Q: The site on Vibrio TusB includes the protein's only tryptophan, at the end of a strand next to the C terminus. What surrounds it?

Target: MLHIVQTAQALSEVSDAYQEGDQVLLVEDSVYVSHAQHPMFTILKPMDVSVLKEDALARGIFNRVSPSLCVVDFAGFVELTATHPTSLTWN

Starting nanobody, numbered sequentially like the target: EVQLVESGGGLVQAGGSLRLSCAASGFTFSIAFMYWYRQAPGKEREWVAAISDGGRIAYADSVKGRFTISRDNSKNTVYLQMNSLKPEDTAVYYCNVLAYVSRRGAQHYWGQGTQVTVSS

Structure prediction before any mutation:
Amino acid sequence: MLHIVQTAQALSEVSDAYQEGDQVLLVEDSVYVSHAQHPMFTILKPMDVSVLKEDALARGIFNRVSPSLCVVDFAGFVELTATHPTSLTWN
Amino acid sequence: EVQLVESGGGLVQAGGSLRLSCAASGFTFSIAFMYWYRQAPGKEREWVAAISDGGRIAYADSVKGRFTISRDNSKNTVYLQMNSLKPEDTAVYYCNVLAYVSRRGAQHYWGQGTQVTVSS
């Protein structure tokens, strides 16, 4: 299952639905959570999380994305959608 | 029901070109991500190209610069223009859609495929 997360406020619900083998992609405003100082950063720890590069760049935070997270560009986003049979979008 | 029908495959010489088409129905085409995959004999199916609902495009490295994906929302059709074809491009090519089945959930649907054969 691929979880496409658009807001930080959706992450508690995403965490509840997350299962082994799932992946999470932070897009839009949820990319702010990728900074290790963000109040919600620790919610990401048990999950396999990637950050969309273009959205982090657009928000001026790319250089502050935690090195513990994977960064993907649009081609990587497409590959994530292609490797999972289903995806959920959270906002 | 989702239906995807590929056409335009055939036999072509190396260095030649083909244009594949995929006619789509049974879902809201304008908001869907559309994909091309291929499967060569004895290999796993691989992603080739994708186009988002907003027209954002991505290609696999093996086809970048040679293949062009496009969509026509008025005809519910996605295309794959394949130029500078190589024998290693020989495969069954599949159209695929990531389509919503609920408010949050989307899943992949497959066409039957069209054969492309590139002779040396």
């Amino acid at each position: 299952m691929l979880h496409i997360v658009q807001t930080a406020q959706a992450l508690s619900e995403v965490s509840d639905a997350y299962q082994e083998g799932d992946q999470v992609l932070l897009v839009e405003d949820s990319v702010y959570v990728s900074h290790a100082q963000h109040p919600m950063f620790t919610i990401l720890k048990p999950m396999d999380v990637s950050v969309l590069k273009e959205d982090a760049l657009a928000r001026g935070i790319f250089n502050r994305v935690s090195p513990s997270l994977c960064v993907v560009d649009f081609a990587g986003f497409v590959e994530l959608t292609a490797t999972h049979p289903t995806s959920l979008t959270w906002n | 029901e989702v239906q995807l029908v590929e056409s335009g495959g055939g036999l072509v010489q190396a260095g030649g070109s083909l244009r594949l088409s995929c006619a789509a129905s049974g879902f809201t085409f304008s908001i869907a991500f559309m994909y091309w995959y291929r499967q060569a004999p004895g290999k796993e199916r691989e992603w080739v190209a994708a186009i988002s609902d907003g027209g954002r495009i991505a290609y696999a490295d093996s086809v970048k610069g040679r293949f062009t994906i496009s969509r026509d929302n008025s005809k519910n059709t996605v295309y794959l223009q394949m130029n500078s074809l190589k024998p290693e491009d020989t495969a069954v090519y599949y159209c695929n859609v990531l389509a919503y089945v609920s408010r949050r959930g989307a899943q992949h649907y497959w066409g039957q495929g069209t054969q492309v054969t590139v002779s040396s």

A: That residue, W90, closes the strand T86 to W90, which the binder's CDR3 pairs with. CDR1, CDR2 and the framework cover a neighboring helix, F74 to A82. All structures and binding effects here are computed, not measured, and may be mistaken.

Q: With the starting design as the template, what does R104W do in CDR3?

A: It brings a large predicted loss. R104 makes a backbone hydrogen bond with target T89 and rests against T89 and W90. The mutant has no reliable pose; a rigid ring may be a poor substitute for the flexible, charged arginine.

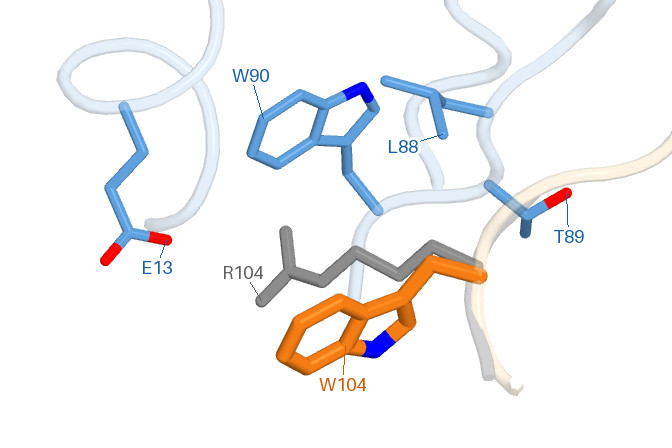
R104W near target E13, L88, T89 and W90, with the old side chain gray, the new one orange and target residues blue. The close-ups each come from a single predicted structure, whose polar contacts are dashed; a bond that most other predictions lack is treated as absent in the text.

Q: And Y35N, in CDR1?

A: Predicted affinity falls sharply. Y35 lies against target V78 and hydrogen-bonds to T81. Asparagine is probably too short to do both, and the binder finds no clear placement.

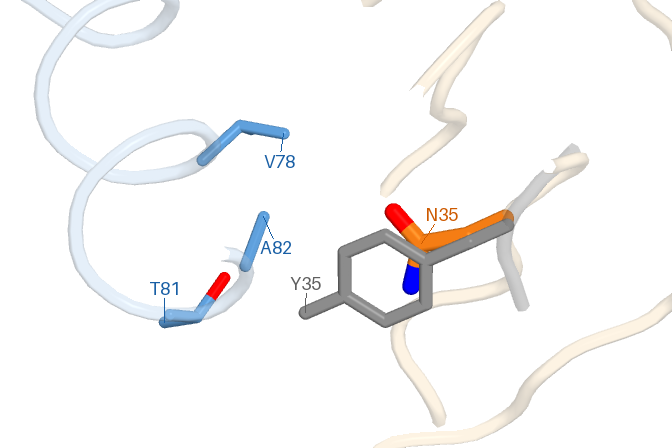
Y35N beside target V78, T81 and A82.

Q: What about A106Y, in CDR3?

A: Predicted binding is much weaker. A106 pairs its backbone with target S87. A bulky ring could crowd that pairing, though the mutant's pose is too uncertain to tell.

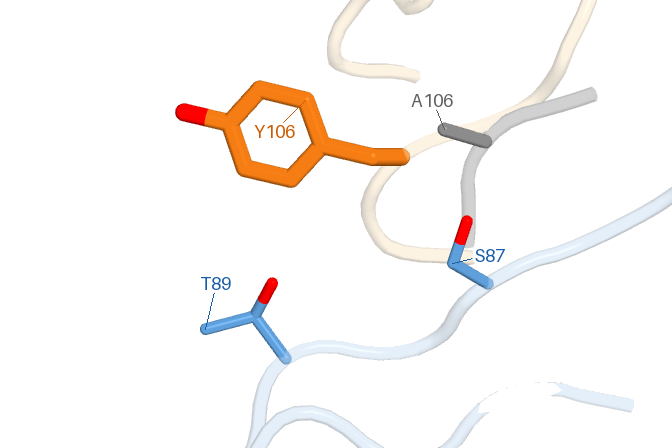
A106Y beside target S87 and T89.

Q: How does R104T fare?

A: Predicted affinity decreases steeply, with no dependable pose. Threonine lacks arginine's reach toward target W90 and, like tryptophan, its positive charge.

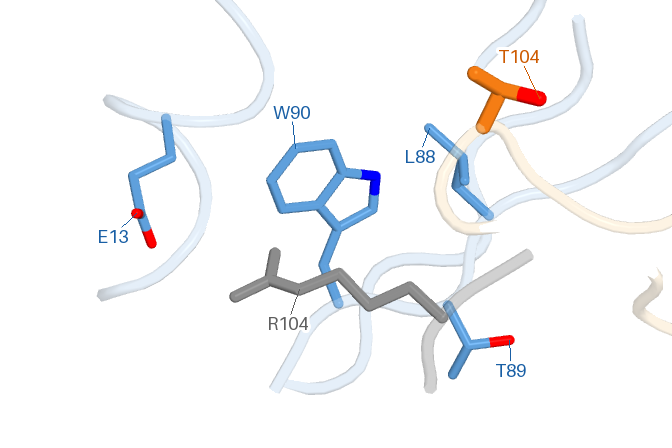
R104T laid onto the earlier pose, near target E13, L88, T89 and W90.

Q: What happens with S52D, in CDR2?

A: Predicted affinity rises, and this mutant becomes the template. Aspartate touches target F74 just as serine does, while framework W47 gains contact with target A82. The contacts don't explain why a negative charge helps here.

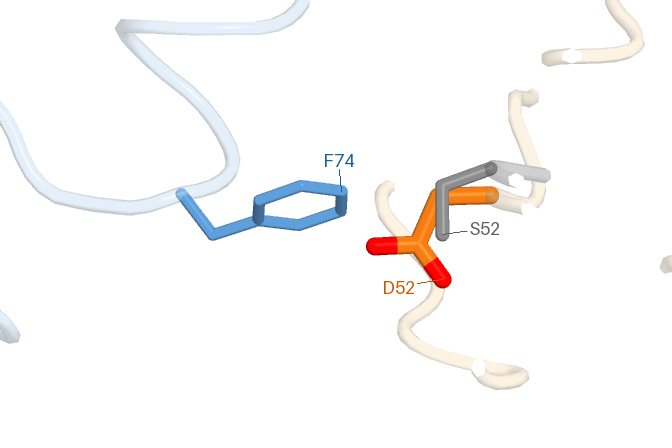
S52D beside target F74.

Q: And D52W with I57L, both in CDR2?

A: Together they give a predicted loss. W52 reaches target F77 as well as F74, while L57 loses isoleucine's faint contact with F74. In CDR3, Y100 bonds to the backbone of target T89 and Q107 meets T86, but R104 lets go of T89 and W90. That release may outweigh the added packing; neither edit can be singled out.

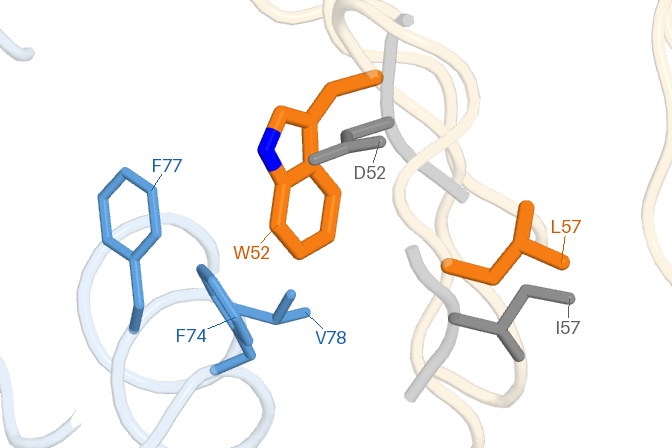
D52W and I57L near target F74, F77 and V78.

Q: What of L98F with A106V, in CDR3?

A: Predicted affinity drops a long way, and no convincing pose remains. In the template, L98 sits against target T81 and A106 pairs with S87. Either added bulk could disturb the fit.

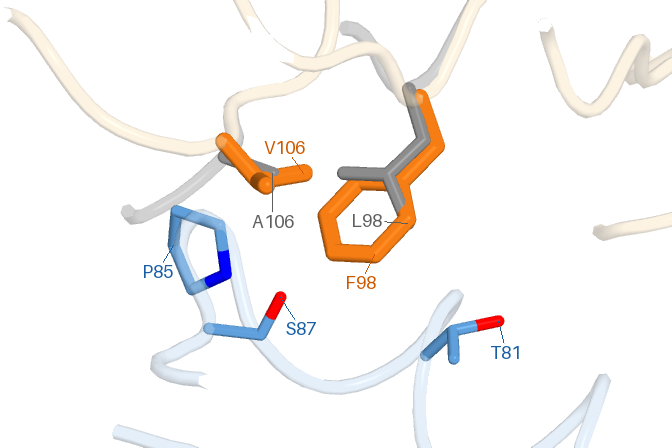
L98F and A106V laid onto the earlier pose, near target T81, P85 and S87.

Q: And A50S in CDR2, together with R104T?

A: The predicted loss is large, with no trustworthy pose. Serine puts a hydroxyl where A50 meets the nonpolar target V78. But R104T alone is already very costly, so this says little about A50S.

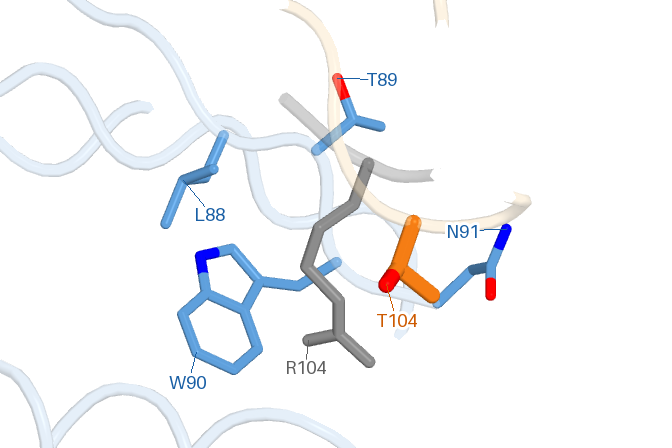
R104T near target L88, T89, W90 and N91.

Q: What does I57T do?

A: Predicted binding is weaker. Both side chains only graze target F74, so the contacts offer no explanation. Isoleucine might help support CDR2 itself.

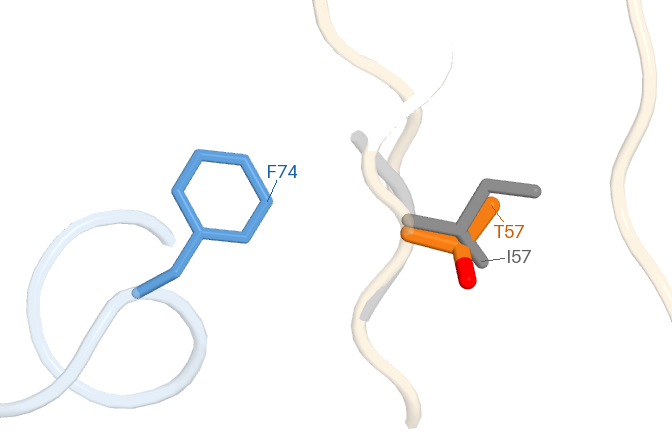
I57T near target F74.

Q: How about R104K?

A: Predicted affinity decreases. Lysine gives up arginine's contacts with target T89 and W90 and merely brushes M1. Binder Y100 and Q107 pick up T89 and T86, but H108 loses its backbone bond to target P85. Charge alone seems insufficient: arginine's flat, hydrogen-bonding tip may be what all three replacements lack.

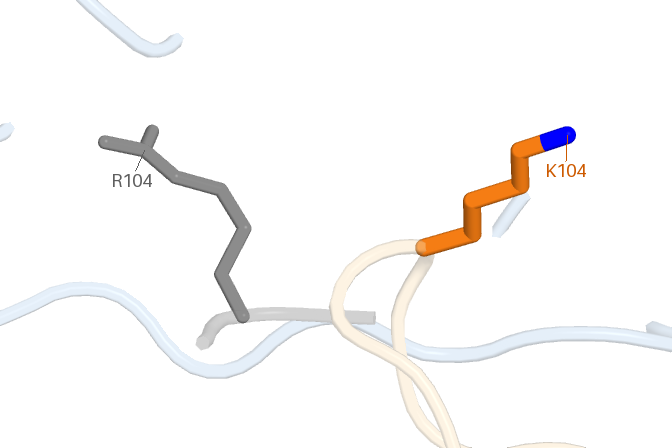
R104K, with the old binder laid onto the new pose and no target residue close enough to draw.

Q: What follows from G105L with A106L?

A: A predicted gain, so both join S52D in the template. G105 hardly meets the target, whereas L105 lies against T86 and L88. L106 keeps the backbone bond to S87 and adds packing on S87 and T89. Covering the strand with nonpolar side chains plausibly helps.

Elsewhere, binder R56 forms a salt bridge with target D55, and Y100 and Q107 settle against T89 and T86. Binder W47 leaves A82, R104 stops packing against T89, and H108 loses its backbone bond to P85.

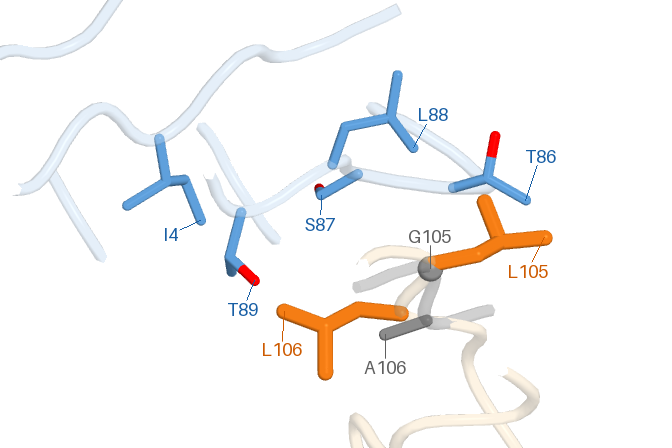
G105L and A106L among target I4, T86, S87, L88 and T89.

Q: And F29Y, in CDR1?

A: Predicted affinity increases, and the edit enters the template. Neither ring at 29 holds a lasting target contact. Nearby F33 now reaches target F74 and T81 as well as F77, while L106 leaves T89 and Q107 leaves T86. The effect is presumably indirect, perhaps through the shape of CDR1.

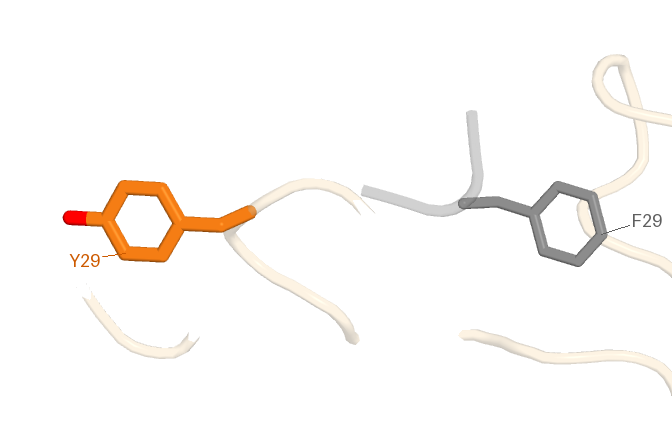
F29Y, with the old binder laid onto the new pose and no target residue close enough to draw.

Q: What does Y100F do in CDR3?

A: Predicted affinity is essentially unchanged, so the template stays. The ring still rests on target T89 but loses its hydrogen bond there, while binder R104 and L106 gain contacts with T89. The hydroxyl appears dispensable.

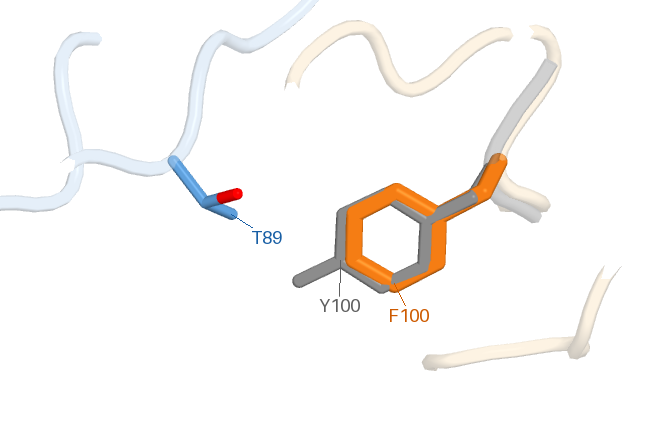
Y100F beside target T89.

Q: How do F33E and L106Q fare together?

A: Predicted binding is far weaker. E33 keeps contact with target T81 and hydrogen-bonds to it, but abandons F74 and F77. Q106 retains the backbone pairing and trades packing for hydrogen bonds to S87 and T89. The new polar bonds seem not to repay the lost aromatic contact, though the two effects can't be separated.

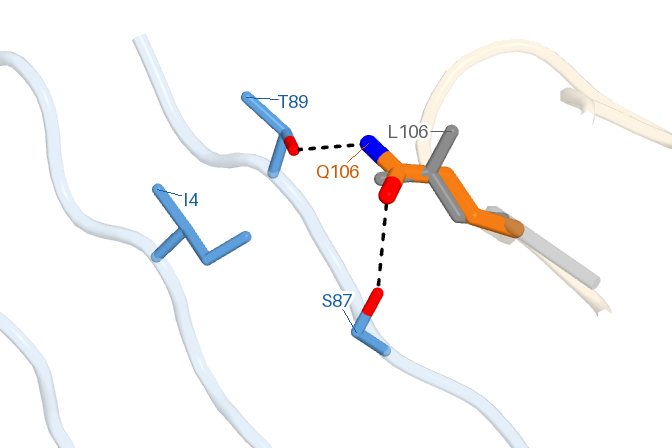
L106Q near target I4, S87 and T89.

Q: And L106A by itself?

A: Predicted affinity holds about level, and the template keeps leucine. Alanine loses the packing against target S87 but preserves the backbone bond. This suggests that L105 supplies most of the earlier double edit's predicted gain.

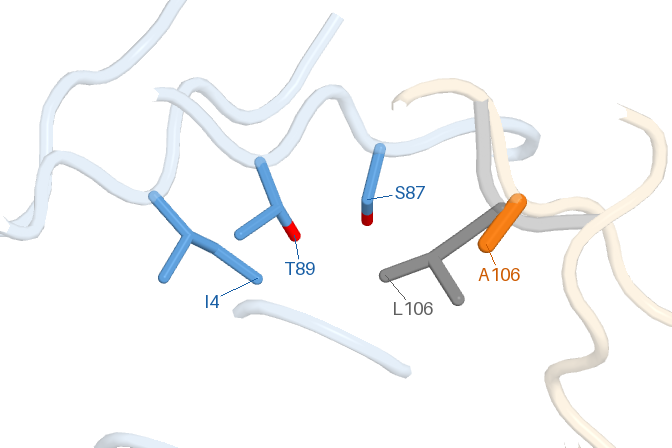
L106A near target I4, S87 and T89.

Q: What about R56S with L106I?

A: There is a large predicted loss. S56 still touches target F74, but the salt bridge to D55 is gone. I106 keeps leucine's contacts with S87, and binder R104 gains a bond to T89. The missing salt bridge is the likelier cause, although a cost from isoleucine's branching can't be excluded.

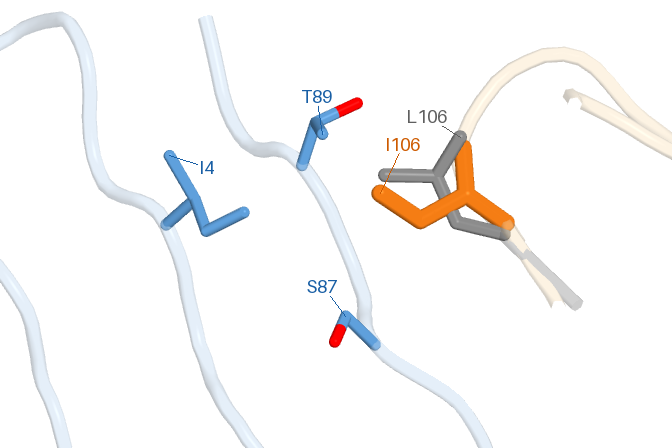
L106I near target I4, S87 and T89.

Q: Which design comes out best overall?

A: The template carrying F29Y, S52D, G105L and A106L. Its modelled interface is confident, and its predicted binding is far stronger than the starting design's.

Final sequence: EVQLVESGGGLVQAGGSLRLSCAASGFTYSIAFMYWYRQAPGKEREWVAAIDDGGRIAYADSVKGRFTISRDNSKNTVYLQMNSLKPEDTAVYYCNVLAYVSRRLLQHYWGQGTQVTVSS

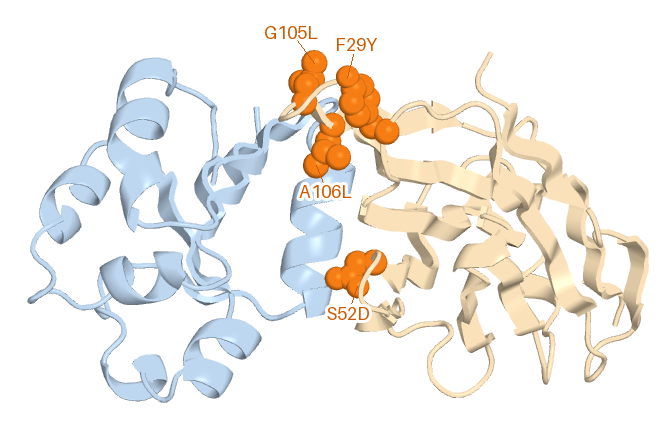
The final complex, with the target pale blue, the binder pale orange and side chains that differ from the start as orange spheres.

Q: So what does this target want from a binder?

A: On the helix, the predictions favor aromatic cover: binder F33 over target F74, F77 and T81, and Y35 against V78 with a hydrogen bond to T81. Binder W47, A50, A58 and L98 complete that surface, and R56 offers a positive charge to target D55. Aspartate at binder 52, isoleucine at 57 and tyrosine at 29 are also preferred, for less evident reasons.

Along the strand, they favor backbone pairing through binder 104 and 106. Position 104 calls for arginine, which in the final model lies against target W90 and forms a salt bridge with E13. Leucine at 105 covers target T86 and L88, alanine or leucine suits 106, and either tyrosine or phenylalanine serves at 100.

They argue against replacing R104, even with lysine, shortening Y35 to asparagine, or putting tyrosine at 106. Giving up the ring at 33 or the charge at 56 also looks risky, though that evidence comes only from paired edits.